Designing an antibody Fv against the copper chaperone CopZ

The starting design is an antibody Fv that sits across the helices and neighbouring loops of the copper chaperone CopZ.

Target sequence: MNKMTLNVQGMSCDHCVHSIEGNVGDLNGVNHVKVHLSDENVEVSFDPSKVDLKEITEVIEEQGYEVA

Starting design: VH: EVQLLESGGGLVQPGGSLRLSCAASGFTLSDYYISWVRQAPGKGLEWVSSIGRYKGRTYYADSVKGRFTISRDNSKNTLYLQMNSLRAEDTAVYYCARRSRPEGGPGLDMDVWGQGTTVTVSS VL: QAVLTQPASLSASPGASASLTCTLRSGFSAGGYWIYWYQQKPGSPPQYLLRYFSDSNKQQGSGVPSRFSGSKDASANAGILLISGLQSEDEADYYCMIFLSVSRVFGGGTKLTVL

Co-folded model of the target and the binder:
């Protein structure tokens, strides 16, 4: 189980939180996702045999946010 | 020169099927997020579908979900939109558009557009 | 009802400024969204103009003149496209867009007439 913190720009409201946590959390292999709005980051825990960081990043970016 | 060229539009009966193509030149299609956007006659823009660049995850507007399928063939550098169970309200000009990644900055959604291809669903 | 509302039409004189609004429905705060703007001339595909989140977070499209700029009006819950020094070639339809989760949602468009 890998635990990572992603810097994500453009998050400024609770709707962003629900959208990112929902879409990332629905990925097979993601165990936990938490958006820290004031810190502009997303904490994820995931099984690297099922999903990788590029796929998690893709899901965030497809919602119009940017992962640094 | 970066270009997108749509084709495959035409006249089709309700309930019919049609496959649109979007040929890319000047860039590798699979490196970019790509969308289909449509515009009904005399109406505004409506997002239809998008495909991601890494795993090729697909997304659809509720109005087309279950009827349309976005895909790409990397060997042909071409994006497709398979449209099934067509309805009169699907009549529109269909554009493909890509997100760019300018140097040092975030990607700009739908900054390069094709010319469009016209689909008419009529009995 | 509509997530994004734009006035159907707007007229302005050459050399003047036009302020195009994109109002978000109640329950959506304009301050929390990137607002994208597109120009479409008759018979042509749309063209990206710019996107705006804040004065420190904004991006102009390649080749888009600096007389096009974005802003927000928090009291109106709206994104704003400002076009200064209007020229006849600015006569076009203008669309705003936001991301709503993985969806792209467009406004209905504003037809700008330069008279």
């Amino acid at each position: 189980m890998n635990k990572m913190t992603l810097n994500v720009q453009g998050m400024s409201c609770d709707h962003c939180v629900h959208s990112i946590e929902g879409n990332v959390g629905d990925l097979n292999g993601v165990n936990h996702v938490k958006v820290h709005l004031s810190d502009e980051n997303v904490e994820v825990s995931f099984d690297p045999s099922k999903v990788d960081l590029k796929e998690i990043t893709e899901v965030i970016e497809e919602q119009g946010y940017e992962v640094a | 020169e970066v270009q997108l060229l749509e084709s495959g539009g035409g006249l089709v009966q309700p309930g019919g099927s049609l496959r649109l193509s979007c040929a890319a030149s000047g860039f590798t299609l699979s490196d970019y997020y790509i969308s289909w956007v449509r515009q009904a006659p005399g109406k505004g823009l409506e997002w239809v579908s998008s495909i991601g660049r890494y795993k090729g995850r697909t997304y659809y507007a509720d109005s087309v979900k279950g009827r349309f399928t976005i895909s790409r063939d990397n060997s042909k550098n071409t994006l497709y939109l398979q449209m099934n169970s067509l309805r009169a309200e699907d009549t529109a000009v269909y554009y493909c558009a890509r997100r760019s990644r300018p140097e040092g900055g975030p990607g700009l959604d739908m900054d390069v557009w094709g010319q469009g291809t016209t689909v008419t669903v009529s009995s | 009802q509509a997530v994004l509302t734009q006035p159907a039409s707007l007229s302005a004189s050459p050399g003047a400024s036009a302020s195009l609004t994109c109002t978000l429905r109640s329950g959506f705060s304009a301050g929390g969204y990137w607002i994208y703007w597109y120009q479409q001339k008759p018979g042509s595909p749309p063209q990206y103009l710019l996107r705006y989140f804040s004065d420190s977070n904004k991006q102009q499209g390649s080749g888009v003149p600096s007389r096009f700029s974005g802003s927000k009006d928090a009291s109106a819950n709206a994104g704003i496209l400002l076009i200064s020094g209007l020229q006849s070639e600015d006569e076009a339809d203008y669309y705003c867009m936001i991301f709503l989760s993985v969806s792209r949602v467009f406004g209905g468009g504003t037809k700008l007439t330069v008279l």

Every structure and binding outcome here comes from computation, not experiment. Numbering is sequential along each chain. Binder residues are marked VH or VL, and unmarked residues belong to CopZ.

VH Y33 and CDR-H2 face an acidic stretch comprising D52 and the helical E55, E58, E61 and E62. VH R99 hydrogen-bonds to the E61 backbone. Alongside, VL F99 rests against Q63 and G64, VL R51 forms a salt bridge with E66, and VL S101 hydrogen-bonds to N23. Each variant is compared with the parent sequence, meaning the best design so far.

1. Q: What happens with VH Y33->R and VH Y54->G? A: The pair is predicted to impair binding. Arginine reaches the backbone of E61 and E62 but gives up the ring's packing against E58 and E61. Glycine loses the tyrosine's hold on D52, K54, E55 and E58. Either loss of aromatic surface could be responsible, and the parent sequence stays.

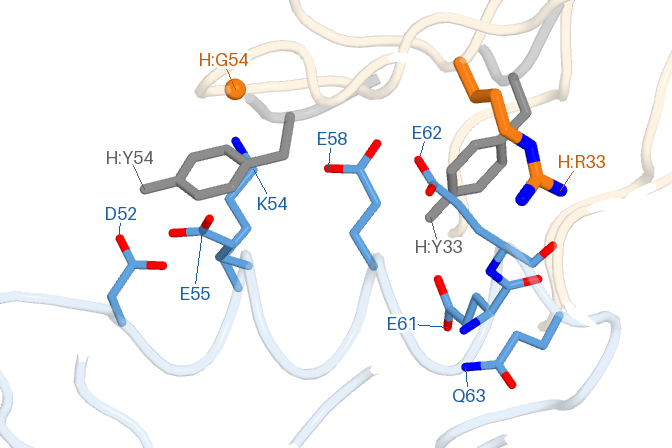
VH Y33->R and VH Y54->G near D52, E55, E58, E61 and E62, with old side chains gray, new ones orange and target residues blue. In every panel, a dashed line is a polar contact in that particular model; the text follows the consensus of the predictions, so the two can differ.

2. Q: What about VH G52->S, VH K55->R and VL F99->I? A: Together they are predicted to improve binding. VH R55 adds a salt bridge to E55, VL I99 still lies against Q63 and G64, and VH S52 only grazes the helix. Elsewhere, VH R101 pairs with E61 and VL R104 bonds to the E62 backbone. Better charge pairing may explain the gain. All three substitutions carry forward.

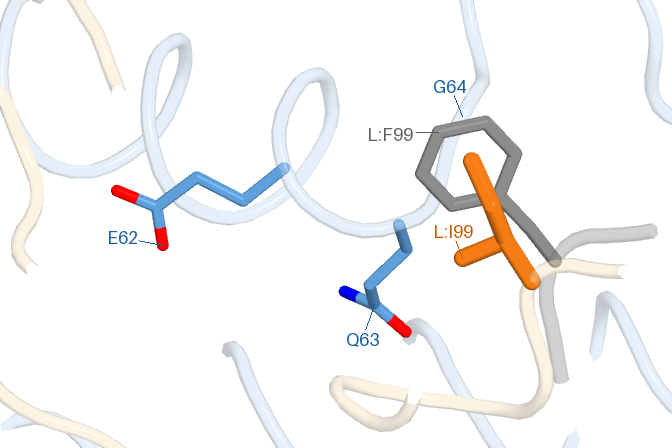
VL F99->I beside E62, Q63 and G64.

3. Q: How do VH Y33->S, VH R99->I and VL S101->D fare? A: This variant is predicted to diminish binding and is set aside. Serine trades ring packing against E62 for a hydrogen bond, while isoleucine cannot supply arginine's bond to the E61 backbone. VL D101 adds a bond to S19, apparently too little to compensate.

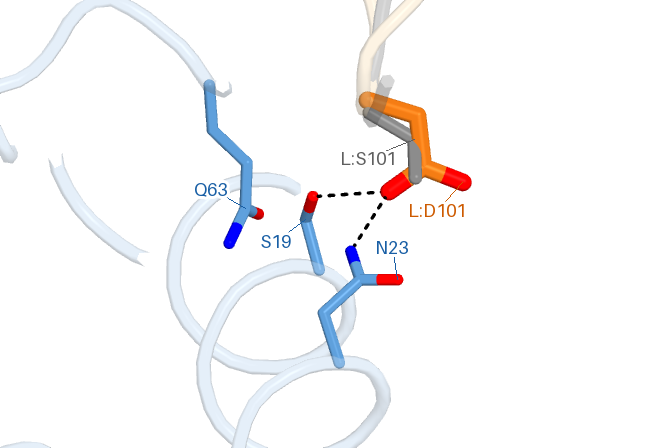
VL S101->D beside S19, N23 and Q63.

4. Q: What follows from VH S52->G with VL Y33->F? A: Predicted binding is about the same, so the parent sequence stands. Both original residues only skim the target. Glycine still brushes E62, and phenylalanine makes no lasting contact, so little seems to be at stake.

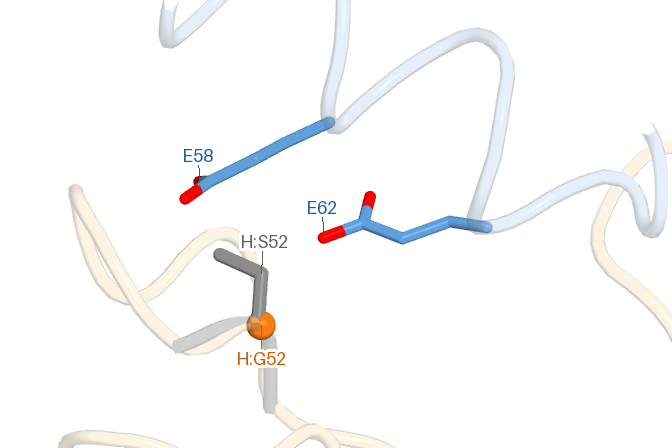
VH S52->G beside E58 and E62.

5. Q: And VL Y33->F alone? A: It leaves predicted binding essentially unchanged and is not kept. The ring settles against H15, which tyrosine only grazes, without evident benefit. Read with variant 4, this suggests that VH S52 contributes little to the gain in variant 2.

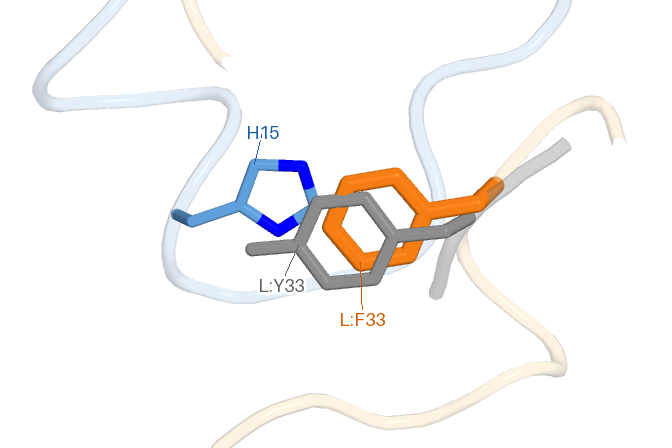
VL Y33->F beside H15.

6. Q: What do VH S100->Y and VL V102->T do? A: They are predicted to boost binding, and both join the parent sequence. VH position 100 makes no stable target contact before or after, and VL T102 merely brushes N23. VH R57 gains packing against V59, but the contacts do not clearly explain the result.

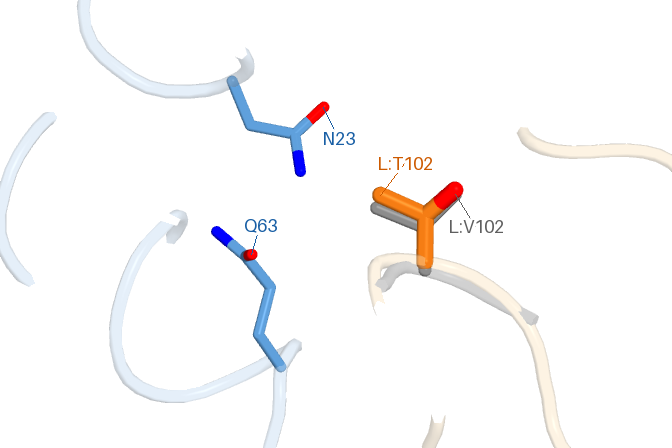
VL V102->T beside N23 and Q63.

7. Q: What is the effect of VL F53->Y? A: Predicted binding holds level, and the parent sequence stays. This CDR-L2 residue exchanges packing against G10 for a hydrogen bond to S12, while VL F28 loses contact with H15. The changes may simply cancel.

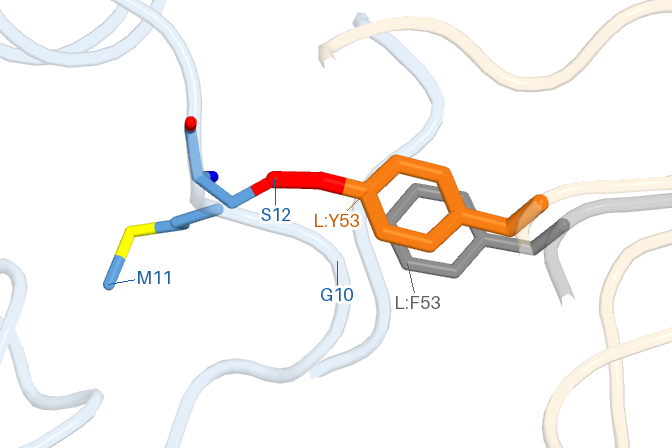
VL F53->Y beside G10, M11 and S12.

8. Q: Where do VH Y54->K and VL F53->Q lead? A: They are predicted to impair binding, and neither is kept. Lysine retains none of the tyrosine's contacts with D52, K54, E55 and E58, and glutamine only skims G10 and S12. Even beside acidic residues, a positive charge seems no substitute for a well-seated ring, though the two effects are not separated.

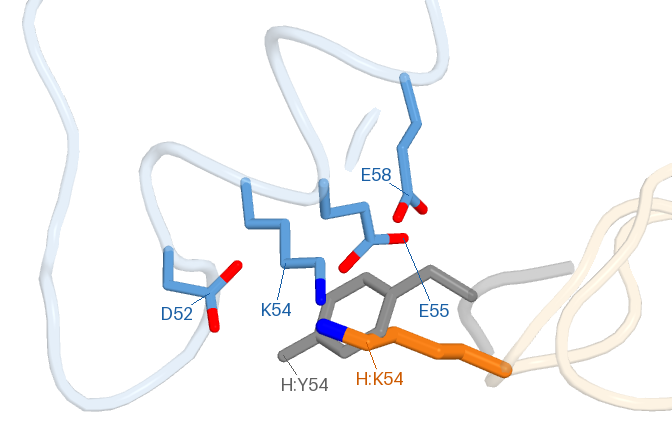
VH Y54->K beside D52, K54, E55 and E58.

9. Q: How does VL Y33->F behave in the present parent sequence? A: Again, predicted binding is about the same. Faint contacts with C13 and H15 disappear, as does the packing of VH R57 against V59. The hydroxyl appears dispensable, but tyrosine stays.

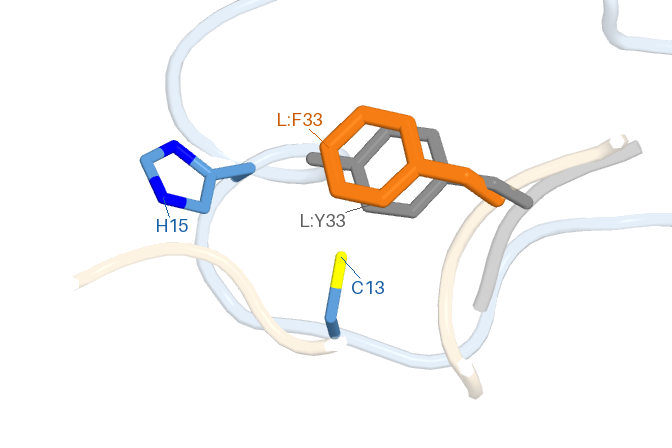
VL Y33->F beside C13 and H15.

10. Q: What comes of VH Y33->K? A: The substitution is predicted to diminish binding and is dropped. Lysine keeps contact with E62 and even adds a salt bridge to it, while VH R57 leaves V59. Arginine and serine here also belong to less favored variants, so the ring's shape probably matters more than an added polar bond.

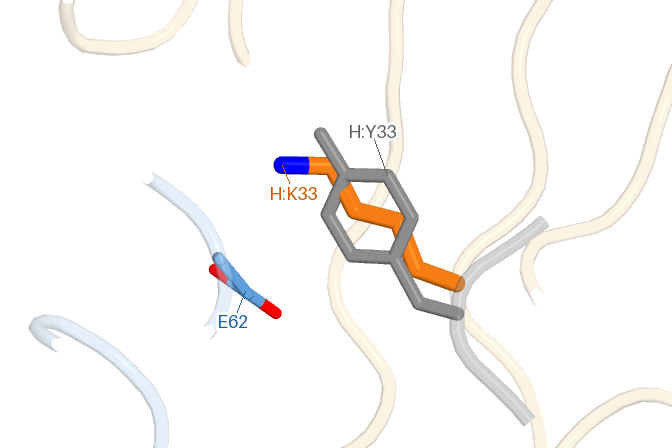
VH Y33->K beside E62.

11. Q: What about VH S52->I with VL I99->N? A: This pair is predicted to impair binding severely and is discarded. The variant cannot be placed reliably on CopZ, so its contacts are unknown. Isoleucine might crowd the space near E58 and E62, or asparagine might fit poorly against Q63 and G64, but both ideas are conjecture.

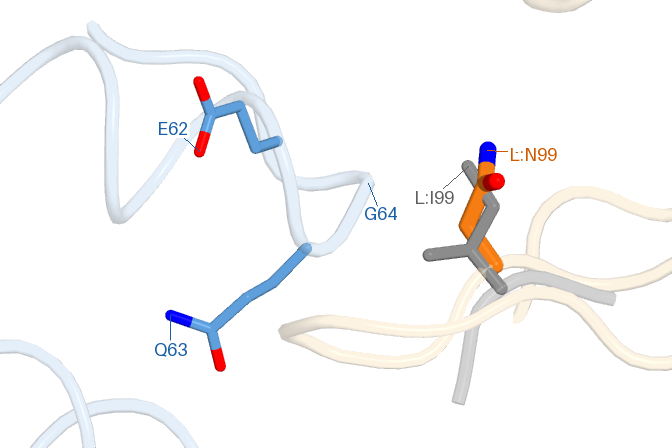
VL I99->N beside E62, Q63 and G64, with the variant laid onto the earlier design's pose.

12. Q: What does VH R57->K do? A: It is predicted to diminish binding sharply, so arginine stays. Arginine lies against E55 and V59 and forms salt bridges with E55 and E62. Lysine holds none of these, the pose shifts, and VH Y54 loses its bonds to D52 and E58. Because the charge is unchanged, arginine's reach and broad guanidinium group are probably what count.

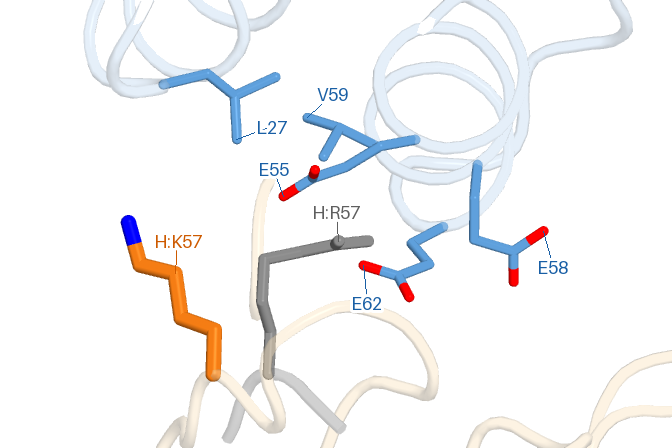
VH R57->K beside L27, E55, E58, V59 and E62.

13. Q: And what does VH R101->K do? A: It is predicted to improve binding and is carried forward. Lysine preserves the salt bridge from CDR-H3 to E61 and also nestles against that residue. This closer fit may outweigh the VL contacts lost at H15 and G10. The same exchange can thus have opposite effects at different sites.

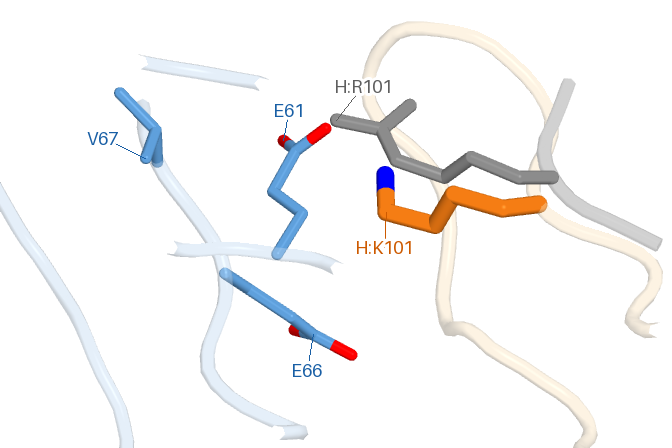
VH R101->K beside E61, E66 and V67.

14. Q: How do VH R55->G, VH R99->A and VL G32->D fare? A: They are predicted to impair binding greatly, and none is kept. No dependable model of the complex emerges. In the parent sequence, VH R55 pairs with D52 and E55, VH R99 bonds to E61, and VL G32 skims S12 and C13. Removing positive charges while adding a negative one plausibly suits this acidic target poorly.

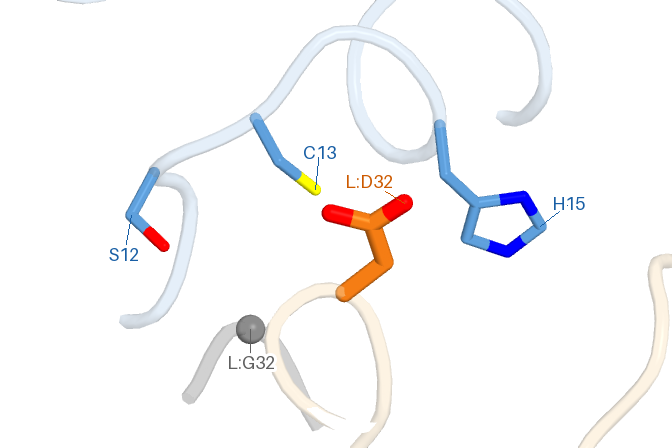
VL G32->D beside S12, C13 and H15.

15. Q: What follows from VH S52->G, VL I99->H and VL S101->D? A: The combination is predicted to diminish binding markedly, leaving the parent sequence in place. Histidine contacts G64 as well as Q63, and aspartate bonds to S19 as well as N23. However, VH R57 loses E55, and VH Y54 loses its backbone bond to E58. Since the glycine is tolerated in variant 4, suspicion falls on the VL substitutions.

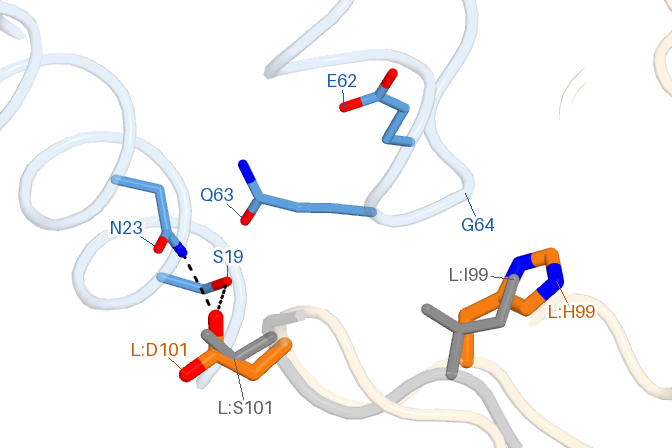
VL S101->D and VL I99->H beside S19, N23, E62, Q63 and G64.

16. Q: What happens with VH R99->E? A: This charge reversal is predicted to impair binding heavily and is not adopted. The bond to the E61 backbone vanishes, as does the salt bridge between VL R51 and E66, despite some new contacts elsewhere. A carboxylate cannot donate the lost hydrogen bond, and nearby E61 and E62 probably repel it.

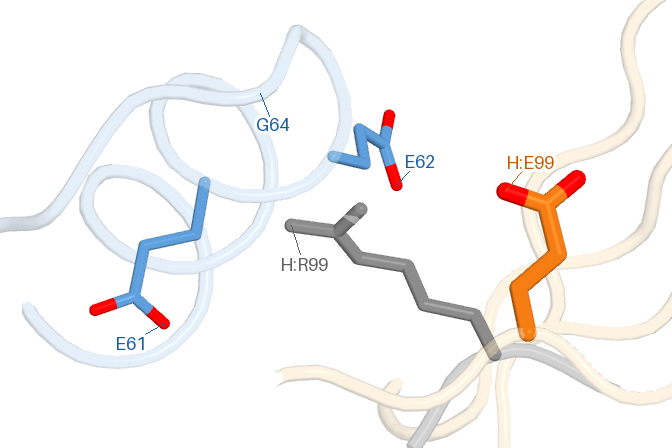
VH R99->E beside E61, E62 and G64.

17. Q: What about VH R99->H, VH P106->N and VL I99->S? A: They are predicted to diminish binding steeply, and the parent sequence stands. Histidine loses the E61 backbone bond, asparagine only grazes the target, and serine swaps packing against Q63 for a bond to its backbone. Losing VH R99 is a likely contributor, as every variant replacing it fares worse.

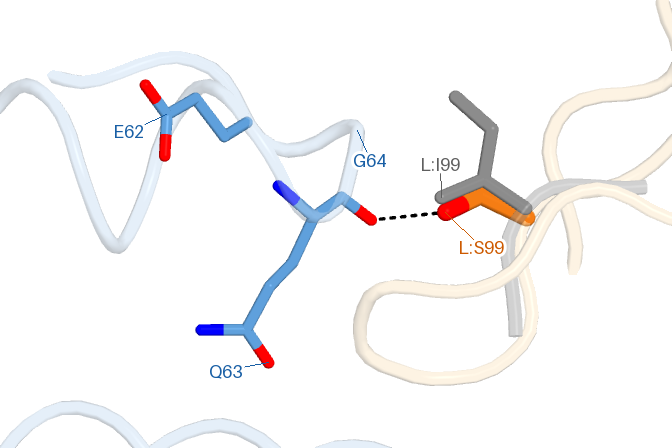
VL I99->S beside E62, Q63 and G64.

The best design overall is variant 13, which is predicted to bind far better than the start. It carries VH G52->S, VH K55->R, VH S100->Y, VH R101->K, VL F99->I and VL V102->T.

Final design: VH: EVQLLESGGGLVQPGGSLRLSCAASGFTLSDYYISWVRQAPGKGLEWVSSISRYRGRTYYADSVKGRFTISRDNSKNTLYLQMNSLRAEDTAVYYCARRYKPEGGPGLDMDVWGQGTTVTVSS VL: QAVLTQPASLSASPGASASLTCTLRSGFSAGGYWIYWYQQKPGSPPQYLLRYFSDSNKQQGSGVPSRFSGSKDASANAGILLISGLQSEDEADYYCMIILSTSRVFGGGTKLTVL

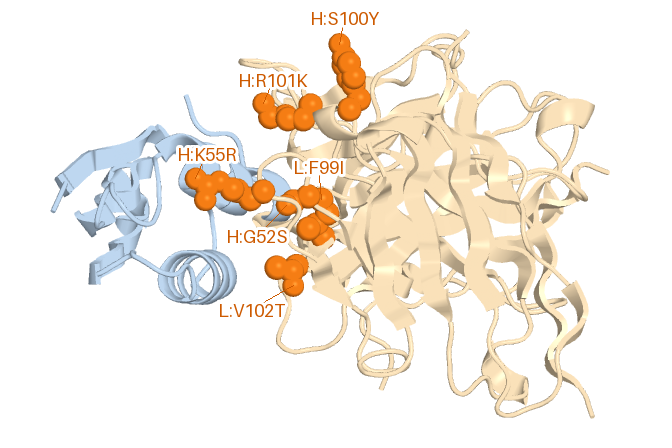
The final complex, with CopZ pale blue, the binder pale orange and side chains that differ from the start as orange spheres.

What, then, does CopZ want from a binder? The predictions favor positive side chains fitted individually to its acidic stretch. VH R55 pairs with D52 and E55, VH R57 with E55, E58 and E62, VH K101 with E61, and VL R51 with E66, while VH R99 bonds to the E61 backbone. Arginine is preferred at VH 57, but lysine at VH 101.

They also favor tyrosines at VH 33 and VH 54, lying against E62 and the patch from D52 to E55 respectively. Less certainly, since these positions change only in combination, they favor a small residue at VH 52, a hydrophobic one at VL 99 against Q63, and serine at VL 101 by N23. Tyrosine and phenylalanine serve about equally at VL 33 and VL 53.

The predictions argue against replacing VH R57 or VH R99, putting negative charge beside the acidic helix, or trading a seated aromatic ring for a charge or a hydrogen bond.